# Mutating a nanobody against a Bacillales group-specific protein

The target, a group-specific protein from Bacillales or one domain of it: MIPANIKVQIDEKALKQYIHEQLEQQIQHECLLVDVIKLAILLSMSQRFIEEEFLQDPRVRQFEVRKNKKRWYWYKETTEVIKQIIEDEWNK

The starting nanobody, numbered sequentially rather than by an antibody scheme: EVQLVESGGGLVQAGGSLGLSCSASGLTSNYNIMGWYRQAPGKQREFVARINSGGYPYYADTVKGRFTISRDNAKNTVYLQMNSLKPEDTAVYYCSSLTSSGTFYWGQGTLVTVSS

The two are predicted to dock like this:
Amino acid sequence: MIPANIKVQIDEKALKQYIHEQLEQQIQHECLLVDVIKLAILLSMSQRFIEEEFLQDPRVRQFEVRKNKKRWYWYKETTEVIKQIIEDEWNK
Amino acid sequence: EVQLVESGGGLVQAGGSLGLSCSASGLTSNYNIMGWYRQAPGKQREFVARINSGGYPYYADTVKGRFTISRDNAKNTVYLQMNSLKPEDTAVYYCSSLTSSGTFYWGQGTLVTVSS
């Protein structure tokens, strides 16, 4: 086997930017919809608690998507409205 | 130590009204689901009403329109106003609190008897 004497020059700035862009695209793609289980994990709360605290609230329920007997929530809109509810109503 | 203490139970005639209250102490936060359950003799405990920390209520179908749940977060107290009472409403009424981690706490219960 003849050893390869080829040294690959890598532009570190371009590589970091490419990796950053790929990670941001994958995160955005993977977080379009969430189910109740994932939402409970994201909030560090039990499923029953989030169901009774947030998911019956009309401000949150407007982002619910139902298909067959499963409930989905638009990730960005649901997490933003829950955050706003917590900021406005918790710690008072 | 978490304590939930109910009051307001008693004997009332059918068609009458009664108000229950429940004071909570020892909770680590004010952000919990407060609620009421009831158990008639020989029956399983059943859901009556709950109210989230923001004041949004939810009712069992059997009491909707007759019962009203409310809460006063400053006093850590939940209320159940029961109107148009029926003999079928006779039960021990239990206050409950559901924490964000999923733990339920229960009161000792208060008896409501509705005579015909």
């Amino acid at each position: 086997m003849i050893p390869a004497n080829i040294k690959v020059q890598i532009d570190e700035k371009a590589l970091k930017q490419y990796i950053h862009e790929q990670l941001e695209q994958q995160i955005q793609h993977e977080c379009l919809l969430v189910d109740v289980i994932k939402l409970a994990i994201l909030l560090s709360m039990s499923q029953r608690f989030i169901e009774e605290e947030f998911l019956q609230d009309p401000r949150v329920r407007q982002f619910e998507v139902r298909k067959n007997k499963k409930r989905w929530y638009w990730y960005k809109e649901t997490t933003e409205v829950i955050k706003q509810i917590i900021e406005d109503e918790w710690n008072k | 130590e978490v304590q939930l203490v109910e009051s307001g139970g008693g004997l009332v005639q059918a068609g009458g009204s009664l108000g229950l209250s429940c004071s909570a102490s020892g909770l680590t936060s004010n952000y919990n689901i407060m609620g009421w359950y009831r158990q008639a003799p020989g029956k399983q405990r059943e859901f009556v009403a709950r109210i989230n920390s923001g004041g949004y209520p939810y009712y069992a179908d059997t009491v909707k329109g007759r019962f009203t749940i409310s809460r006063d977060n400053a006093k850590n107290t939940v209320y159940l106003q029961m109107n148009s009472l029926k003999p079928e409403d006779t039960a021990v009424y239990y206050c409950s609190s559901l924490t964000s981690s999923g733990t339920f706490y229960w009161g000792q219960g208060t008896l409501v008897t509705v005579s015909s």

The structures and binding effects described here, however plausible, were computed and not measured.

## The CDR3 and CDR2 loops

When the binder's CDR3 was changed from L to D at position 98 and T to I at position 99, the prediction was looser binding. L98 had rested against the target's R48, while T99 only grazed its F49. The mutant had no reliable docked structure, so its contacts could not explain the loss. The starting design remained the parent, the sequence on which the next mutations were made.

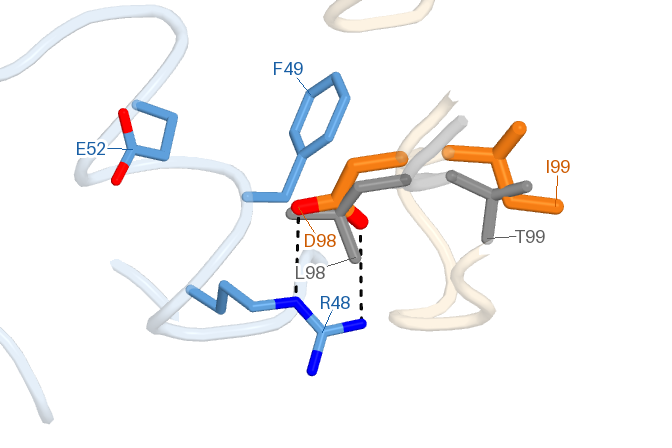
L to D at 98 and T to I at 99 near target R48, F49 and E52, with old side chains gray, new ones orange and target residues blue. In every panel, a dashed line is a polar contact in that particular model; the discussion ignores those that don't recur across predictions.

Changing G to W at position 54 and Y to M at position 56, both in CDR2, likely made a far tighter binder. G54 had scarcely reached the target's E89, whereas W54 lay against E53, F54, I85 and E89. Residue 56 moved from the target's P58 to Q56 and D57. The broad indole plausibly covered surface that glycine left bare, although either mutation could have contributed. This mutant became the parent.

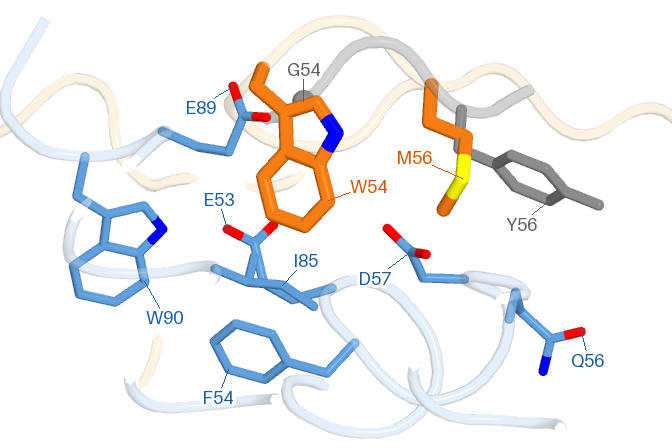
G to W at 54 and Y to M at 56, with target E53, F54, Q56, D57, I85 and E89.

The mutant with R to N at position 50 and S to T at position 53, in CDR2, was predicted to bind far less tightly than the parent. R50 had formed a salt bridge with the target's E52, and S53 had hydrogen-bonded to E53 through backbone and side chain. No dependable pose emerged. Losing the charge or crowding the serine's site could each have been responsible.

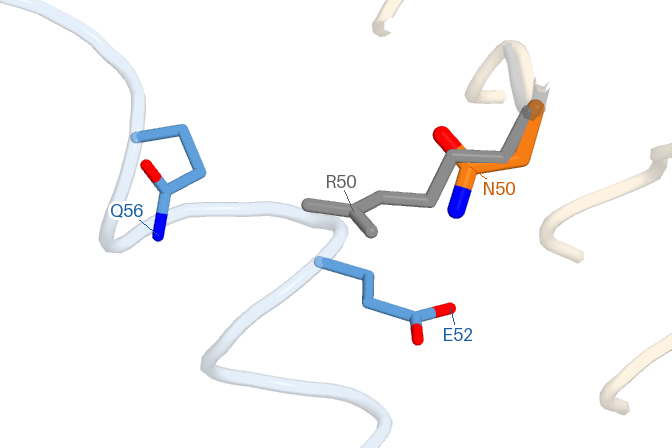
R to N at 50, overlaid on the parent's pose, with target E52 and Q56.

With N to D at position 52 in CDR2 and F to W at position 104 in CDR3, modelled binding was much looser. N52 had donated a hydrogen bond to the backbone of the target's E53, and F104 had leaned on R48. The mutant could not be placed with confidence. Aspartate lacks the amide donor and would bring negative charge toward an acidic patch, but the larger ring at 104 might also have hurt.

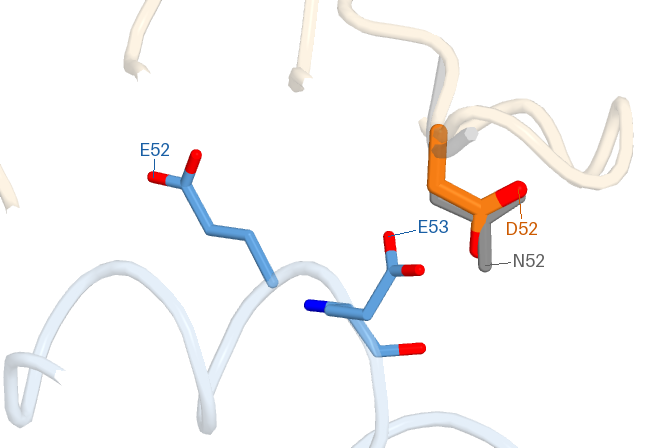
N to D at 52, overlaid on the parent's pose, with target E52 and E53.

## Contacts around the target's W90 and R48

Replacing Y with L at position 31 in CDR1 and W with Q at position 54 likely made a much looser binder. In the parent, Y31 touched the target's W90 and hydrogen-bonded to its backbone, while W54 covered the patch around F54 and I85. Both aromatic rings went at once and the pose became uncertain, so the blame could not be divided.

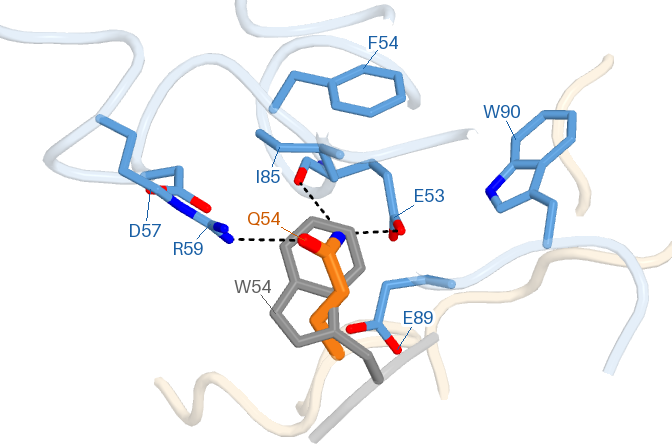
W to Q at 54, with target E53, F54, I85, E89 and W90.

The mutant carrying only F to E at position 104 bound more tightly than the parent in the prediction. Phenylalanine had simply lain against the target's R48, whereas glutamate formed a salt bridge with it. This suggested that the arginine was better served by an opposite charge than by a ring. E104 was carried forward.

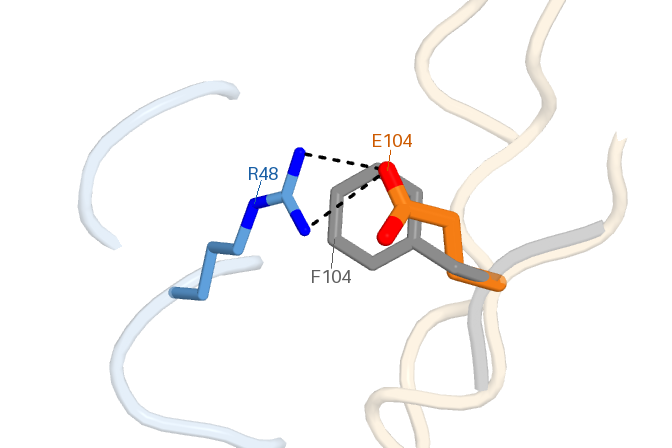
F to E at 104, with target R48.

Introducing Y to N at position 31 and S to P at position 100, in CDR3, gave tighter predicted binding. N31 still touched the target's W90, though without the tyrosine's hydrogen bond. P100, like serine, contacted F49 and made a backbone hydrogen bond with S46, necessarily through its carbonyl. The contacts did not explain the gain, though proline may have stiffened the loop in a useful shape. Both mutations joined the parent.

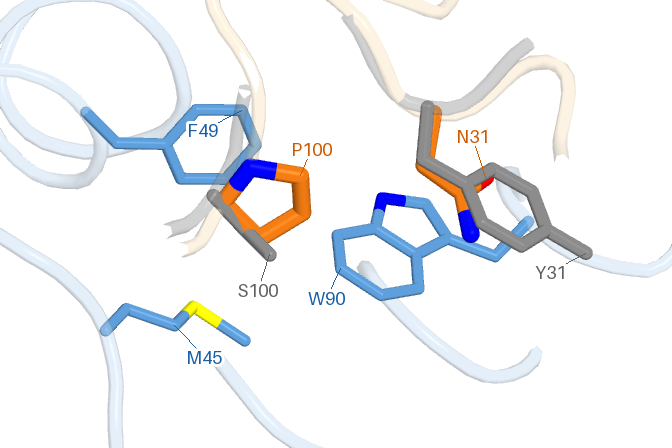
Y to N at 31 and S to P at 100, with target M45, F49 and W90.

Changing R to Q at position 50 and L to F at position 98 likely loosened binding greatly. In this parent, R50 lay against the target's E52 without its earlier salt bridge, and L98 contacted both R48 and F49. The mutant yielded no trustworthy pose. Removing a long cationic side chain had now accompanied a large loss twice, though never as the only change.

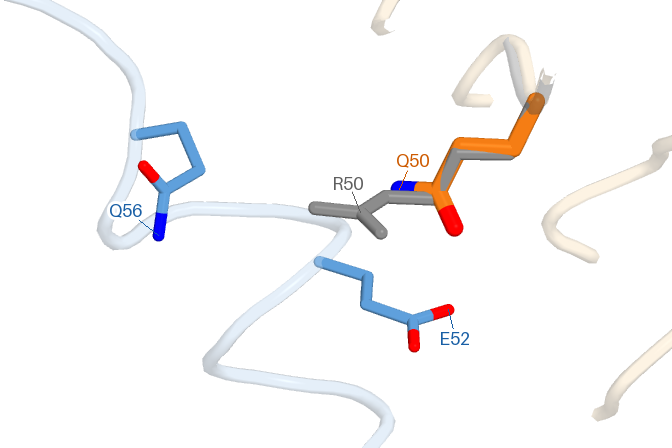
R to Q at 50, overlaid on the parent's pose, with target E52 and Q56.

## CDR3 beside the target's S46 and R48

The mutant with L to I at position 98 and S to Y at position 101, both in CDR3, was computed to bind less tightly than the parent. I98 kept the contact with the target's R48 but lost F49, perhaps because isoleucine branches closer to the backbone. Y101 only brushed S44 and S46, adding little to serine's glancing contact with S46.

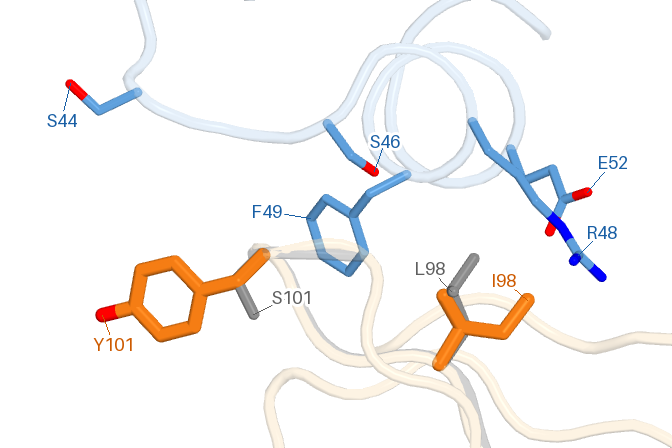
L to I at 98 and S to Y at 101, with target S44, S46, R48 and F49.

When S to N at position 101 was combined with E to Y at position 104, predicted binding loosened. N101 stayed at the fringe of the target's S46. Y104 hydrogen-bonded to R48 in place of the salt bridge, so the lost charge pairing was the likelier cause.

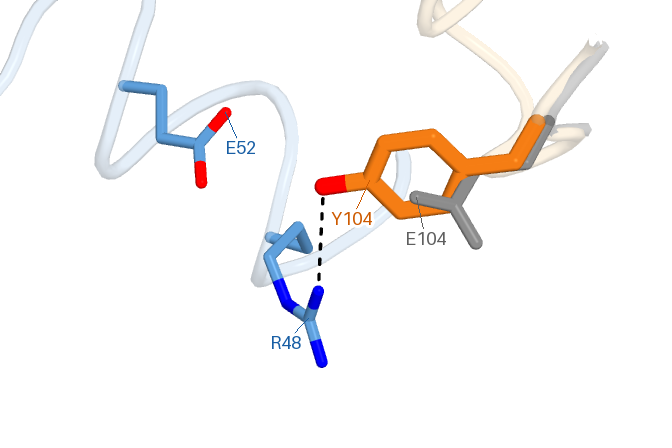
E to Y at 104, with target R48 and E52.

The CDR3 mutations G to T at position 102 and E to Q at position 104 likely made a far looser binder. T102, like glycine, hardly met the target's S46, although the binder's S101 gained a backbone hydrogen bond to it. Q104 kept glutamate's shape but offered R48 only a neutral hydrogen bond. That again pointed to charge, though replacing a flexible glycine may have added strain.

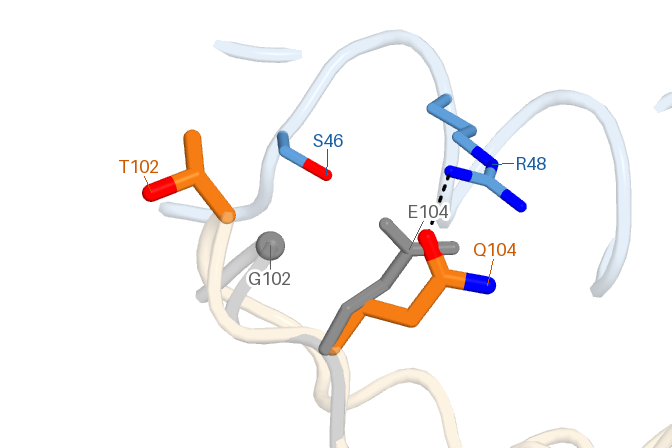
G to T at 102 and E to Q at 104, with target S46 and R48.

## CDR2 around the target's E53

The mutant with N to F at position 52 and S to T at position 101 was expected to bind much less tightly than the parent. Its placement on the target was unresolved. S101 had been peripheral, whereas N52 had sat against the target's E53 and bonded to its backbone. A phenyl ring cannot make that bond, which made position 52 the stronger suspect.

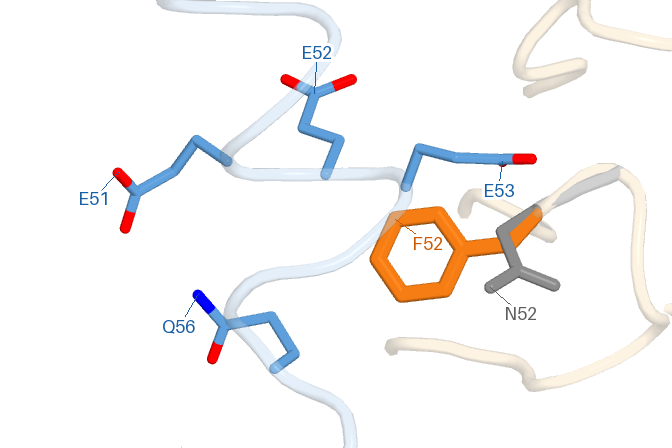
N to F at 52, overlaid on the parent's pose, with target E51, E52, E53 and Q56.

With S to M at position 53 and P to V at position 100, the prediction was far looser binding. The parent's S53 hydrogen-bonded to the target's W90 as well as E53, and P100 met S46 and F49. The mutations removed both a hydroxyl and a backbone constraint, and without a credible pose their effects could not be separated.

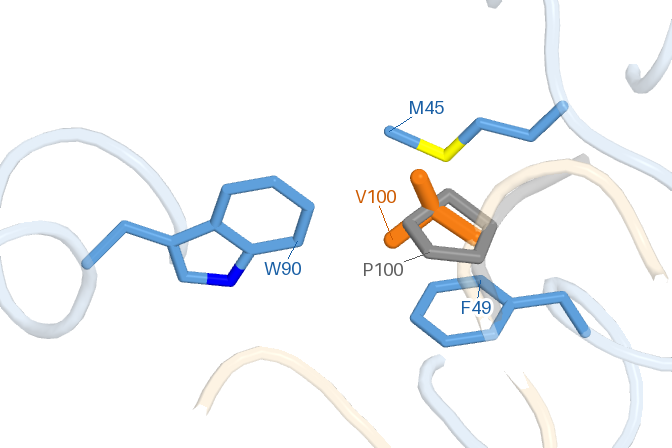
P to V at 100, with target M45, F49 and W90.

On its own, S to Y at position 53 likely made a much looser binder. Tyrosine lost the hydrogen bonds to the target's E53 and W90 and merely skimmed E89. The binder's N52 also let go of E53, and its W54 lost the target's F54 while gaining W90. The bulky ring appeared to displace its neighbours in the loop.

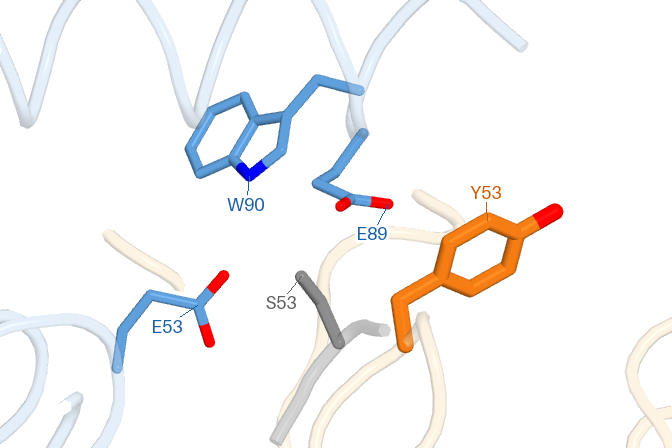
S to Y at 53, with target E53, E89 and W90.

The mutant reverting W to G at position 54 bound less tightly than the parent in the model. Tryptophan had spanned the target's E53, F54, D57, I85 and E89, while glycine made only faint contact with E53 and E89. Because M56 stayed in place, this showed a computed contribution from the tryptophan itself.

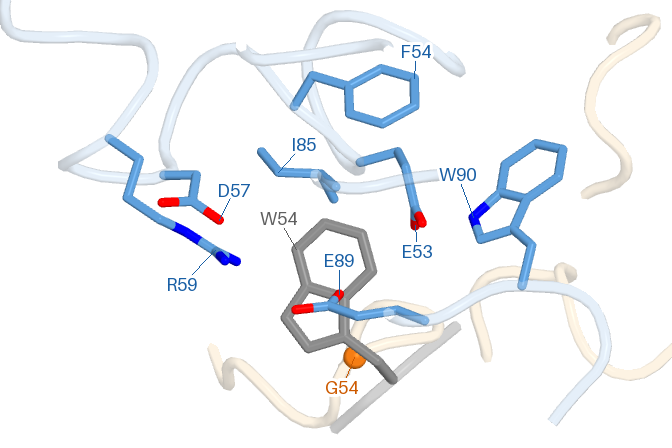
W to G at 54, with target E53, F54, D57, I85 and E89.

## The three loops along the target's F49 to E53 helix

Introducing I to V at position 33 in CDR1 and P to R at position 100 left predicted binding about steady. V33 kept isoleucine's contacts with the target's F49, E52 and E53. R100 preserved the S46 backbone bond and the F49 contact, and also reached W90. Both sites seemed tolerant, unless opposing effects cancelled. The parent was retained.

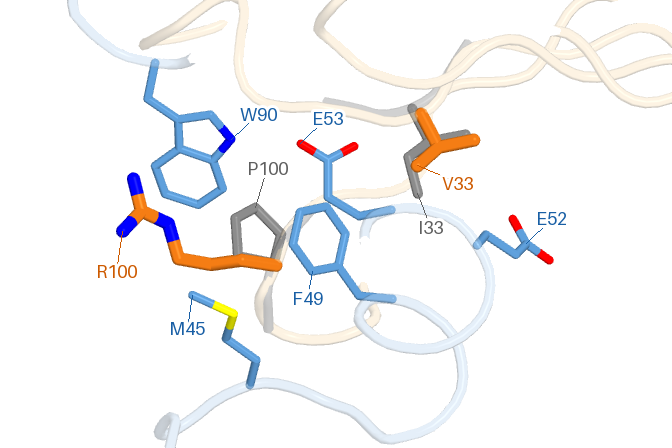
I to V at 33 and P to R at 100, with target M45, F49, E52, E53 and W90.

Changing N to Y at position 52 and M to R at position 56 likely made a far looser binder. N52 had bonded to the backbone of the target's E53, and M56 had rested on Q56 and D57. No convincing complex was obtained. Arginine might have suited that aspartate, but any benefit was hidden, and every mutant lacking N52 had now fared badly.

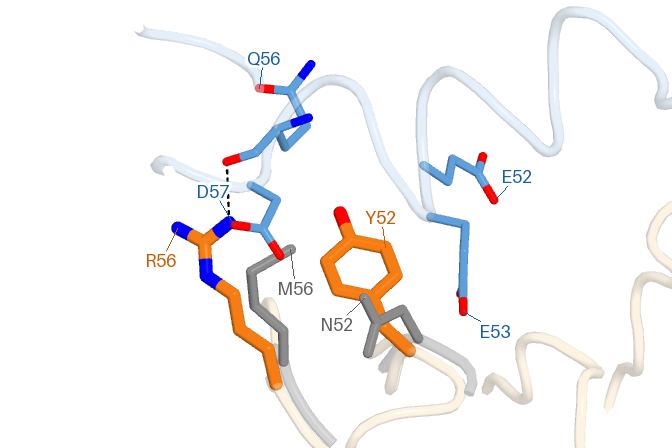
N to Y at 52 and M to R at 56, with target E52, E53, Q56 and D57.

The mutant with S to L at position 53 alone was predicted to bind far less tightly than the parent. Leucine pressed against the target's W90 but gave up serine's hydrogen bonds, and the binder's N52 no longer nestled against E53. Together with the tyrosine, methionine and threonine mutants, this suggested a site needing both small size and a hydroxyl.

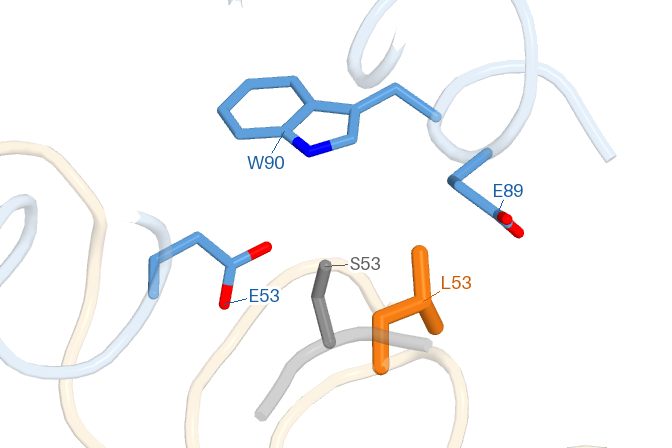
S to L at 53, with target E53, E89 and W90.

With L to E at position 98 and T to R at position 99, modelled binding was looser. E98 kept leucine's contacts and added a salt bridge to the target's R48 and a hydrogen bond to the F49 backbone, while the binder's P100 gained contact with M45. R99, like threonine, only grazed F49. However, E98 also lay close to the target's E52. Repulsion there, or the cost of stripping water from a carboxylate, may have outweighed the new bonds.

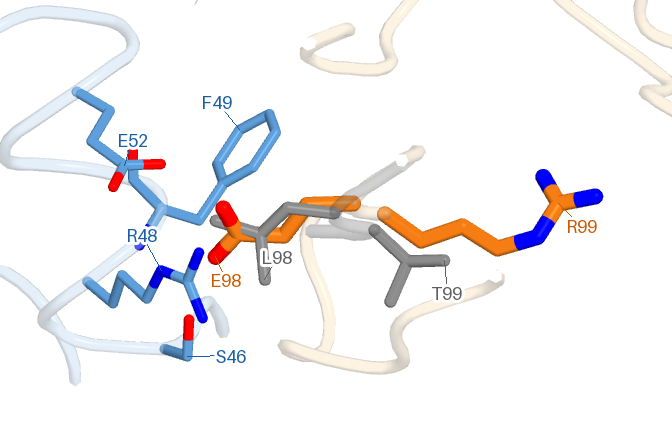
L to E at 98 and T to R at 99, with target S46, R48, F49 and E52.

## The interface as a whole

The best design carried Y to N at 31, G to W at 54, Y to M at 56, S to P at 100 and F to E at 104. It was predicted to bind far more tightly than the start, with moderate confidence in its interface.

Its sequence: EVQLVESGGGLVQAGGSLGLSCSASGLTSNNNIMGWYRQAPGKQREFVARINSWGMPYYADTVKGRFTISRDNAKNTVYLQMNSLKPEDTAVYYCSSLTPSGTEYWGQGTLVTVSS

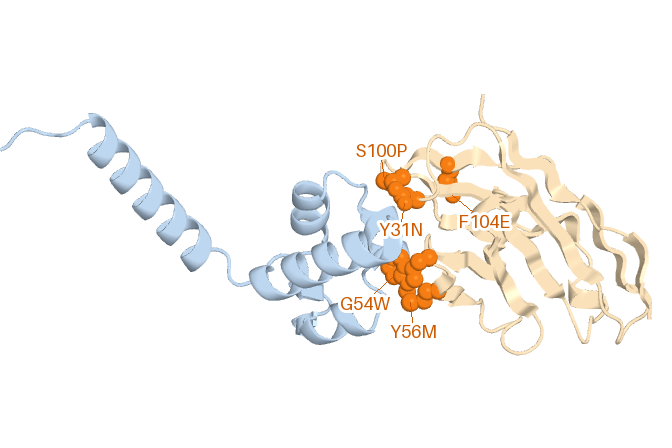
The final complex, with the target pale blue, the binder pale orange and side chains that differ from the start as orange spheres.

The predictions favored a CDR2 with small polar residues against the target's E53 and a large aromatic beside them. Serine at binder position 53 and tryptophan at 54, covering the target's F54 and I85, had direct support from single mutations. N52 and R50 also looked worth keeping, although they were only changed in pairs, as was position 56, where methionine met the target's Q56 and D57.

Around the target's R48, the predictions favored glutamate at binder position 104 and leucine at 98, alongside a hydrogen bond from the untested framework residue Y37. The target's F49 was met by an aliphatic residue at binder position 33 and by position 100, where proline or arginine kept the backbone bond to S46. Asparagine at 31 sufficed beside the target's W90.

They argued against bulk at binder positions 52 and 53, removing the ring at 54, neutralizing 104, and placing an acid at 98, near the target's E52. No mutant with a larger side chain at the peripheral positions 99, 101 or 102 improved predicted binding.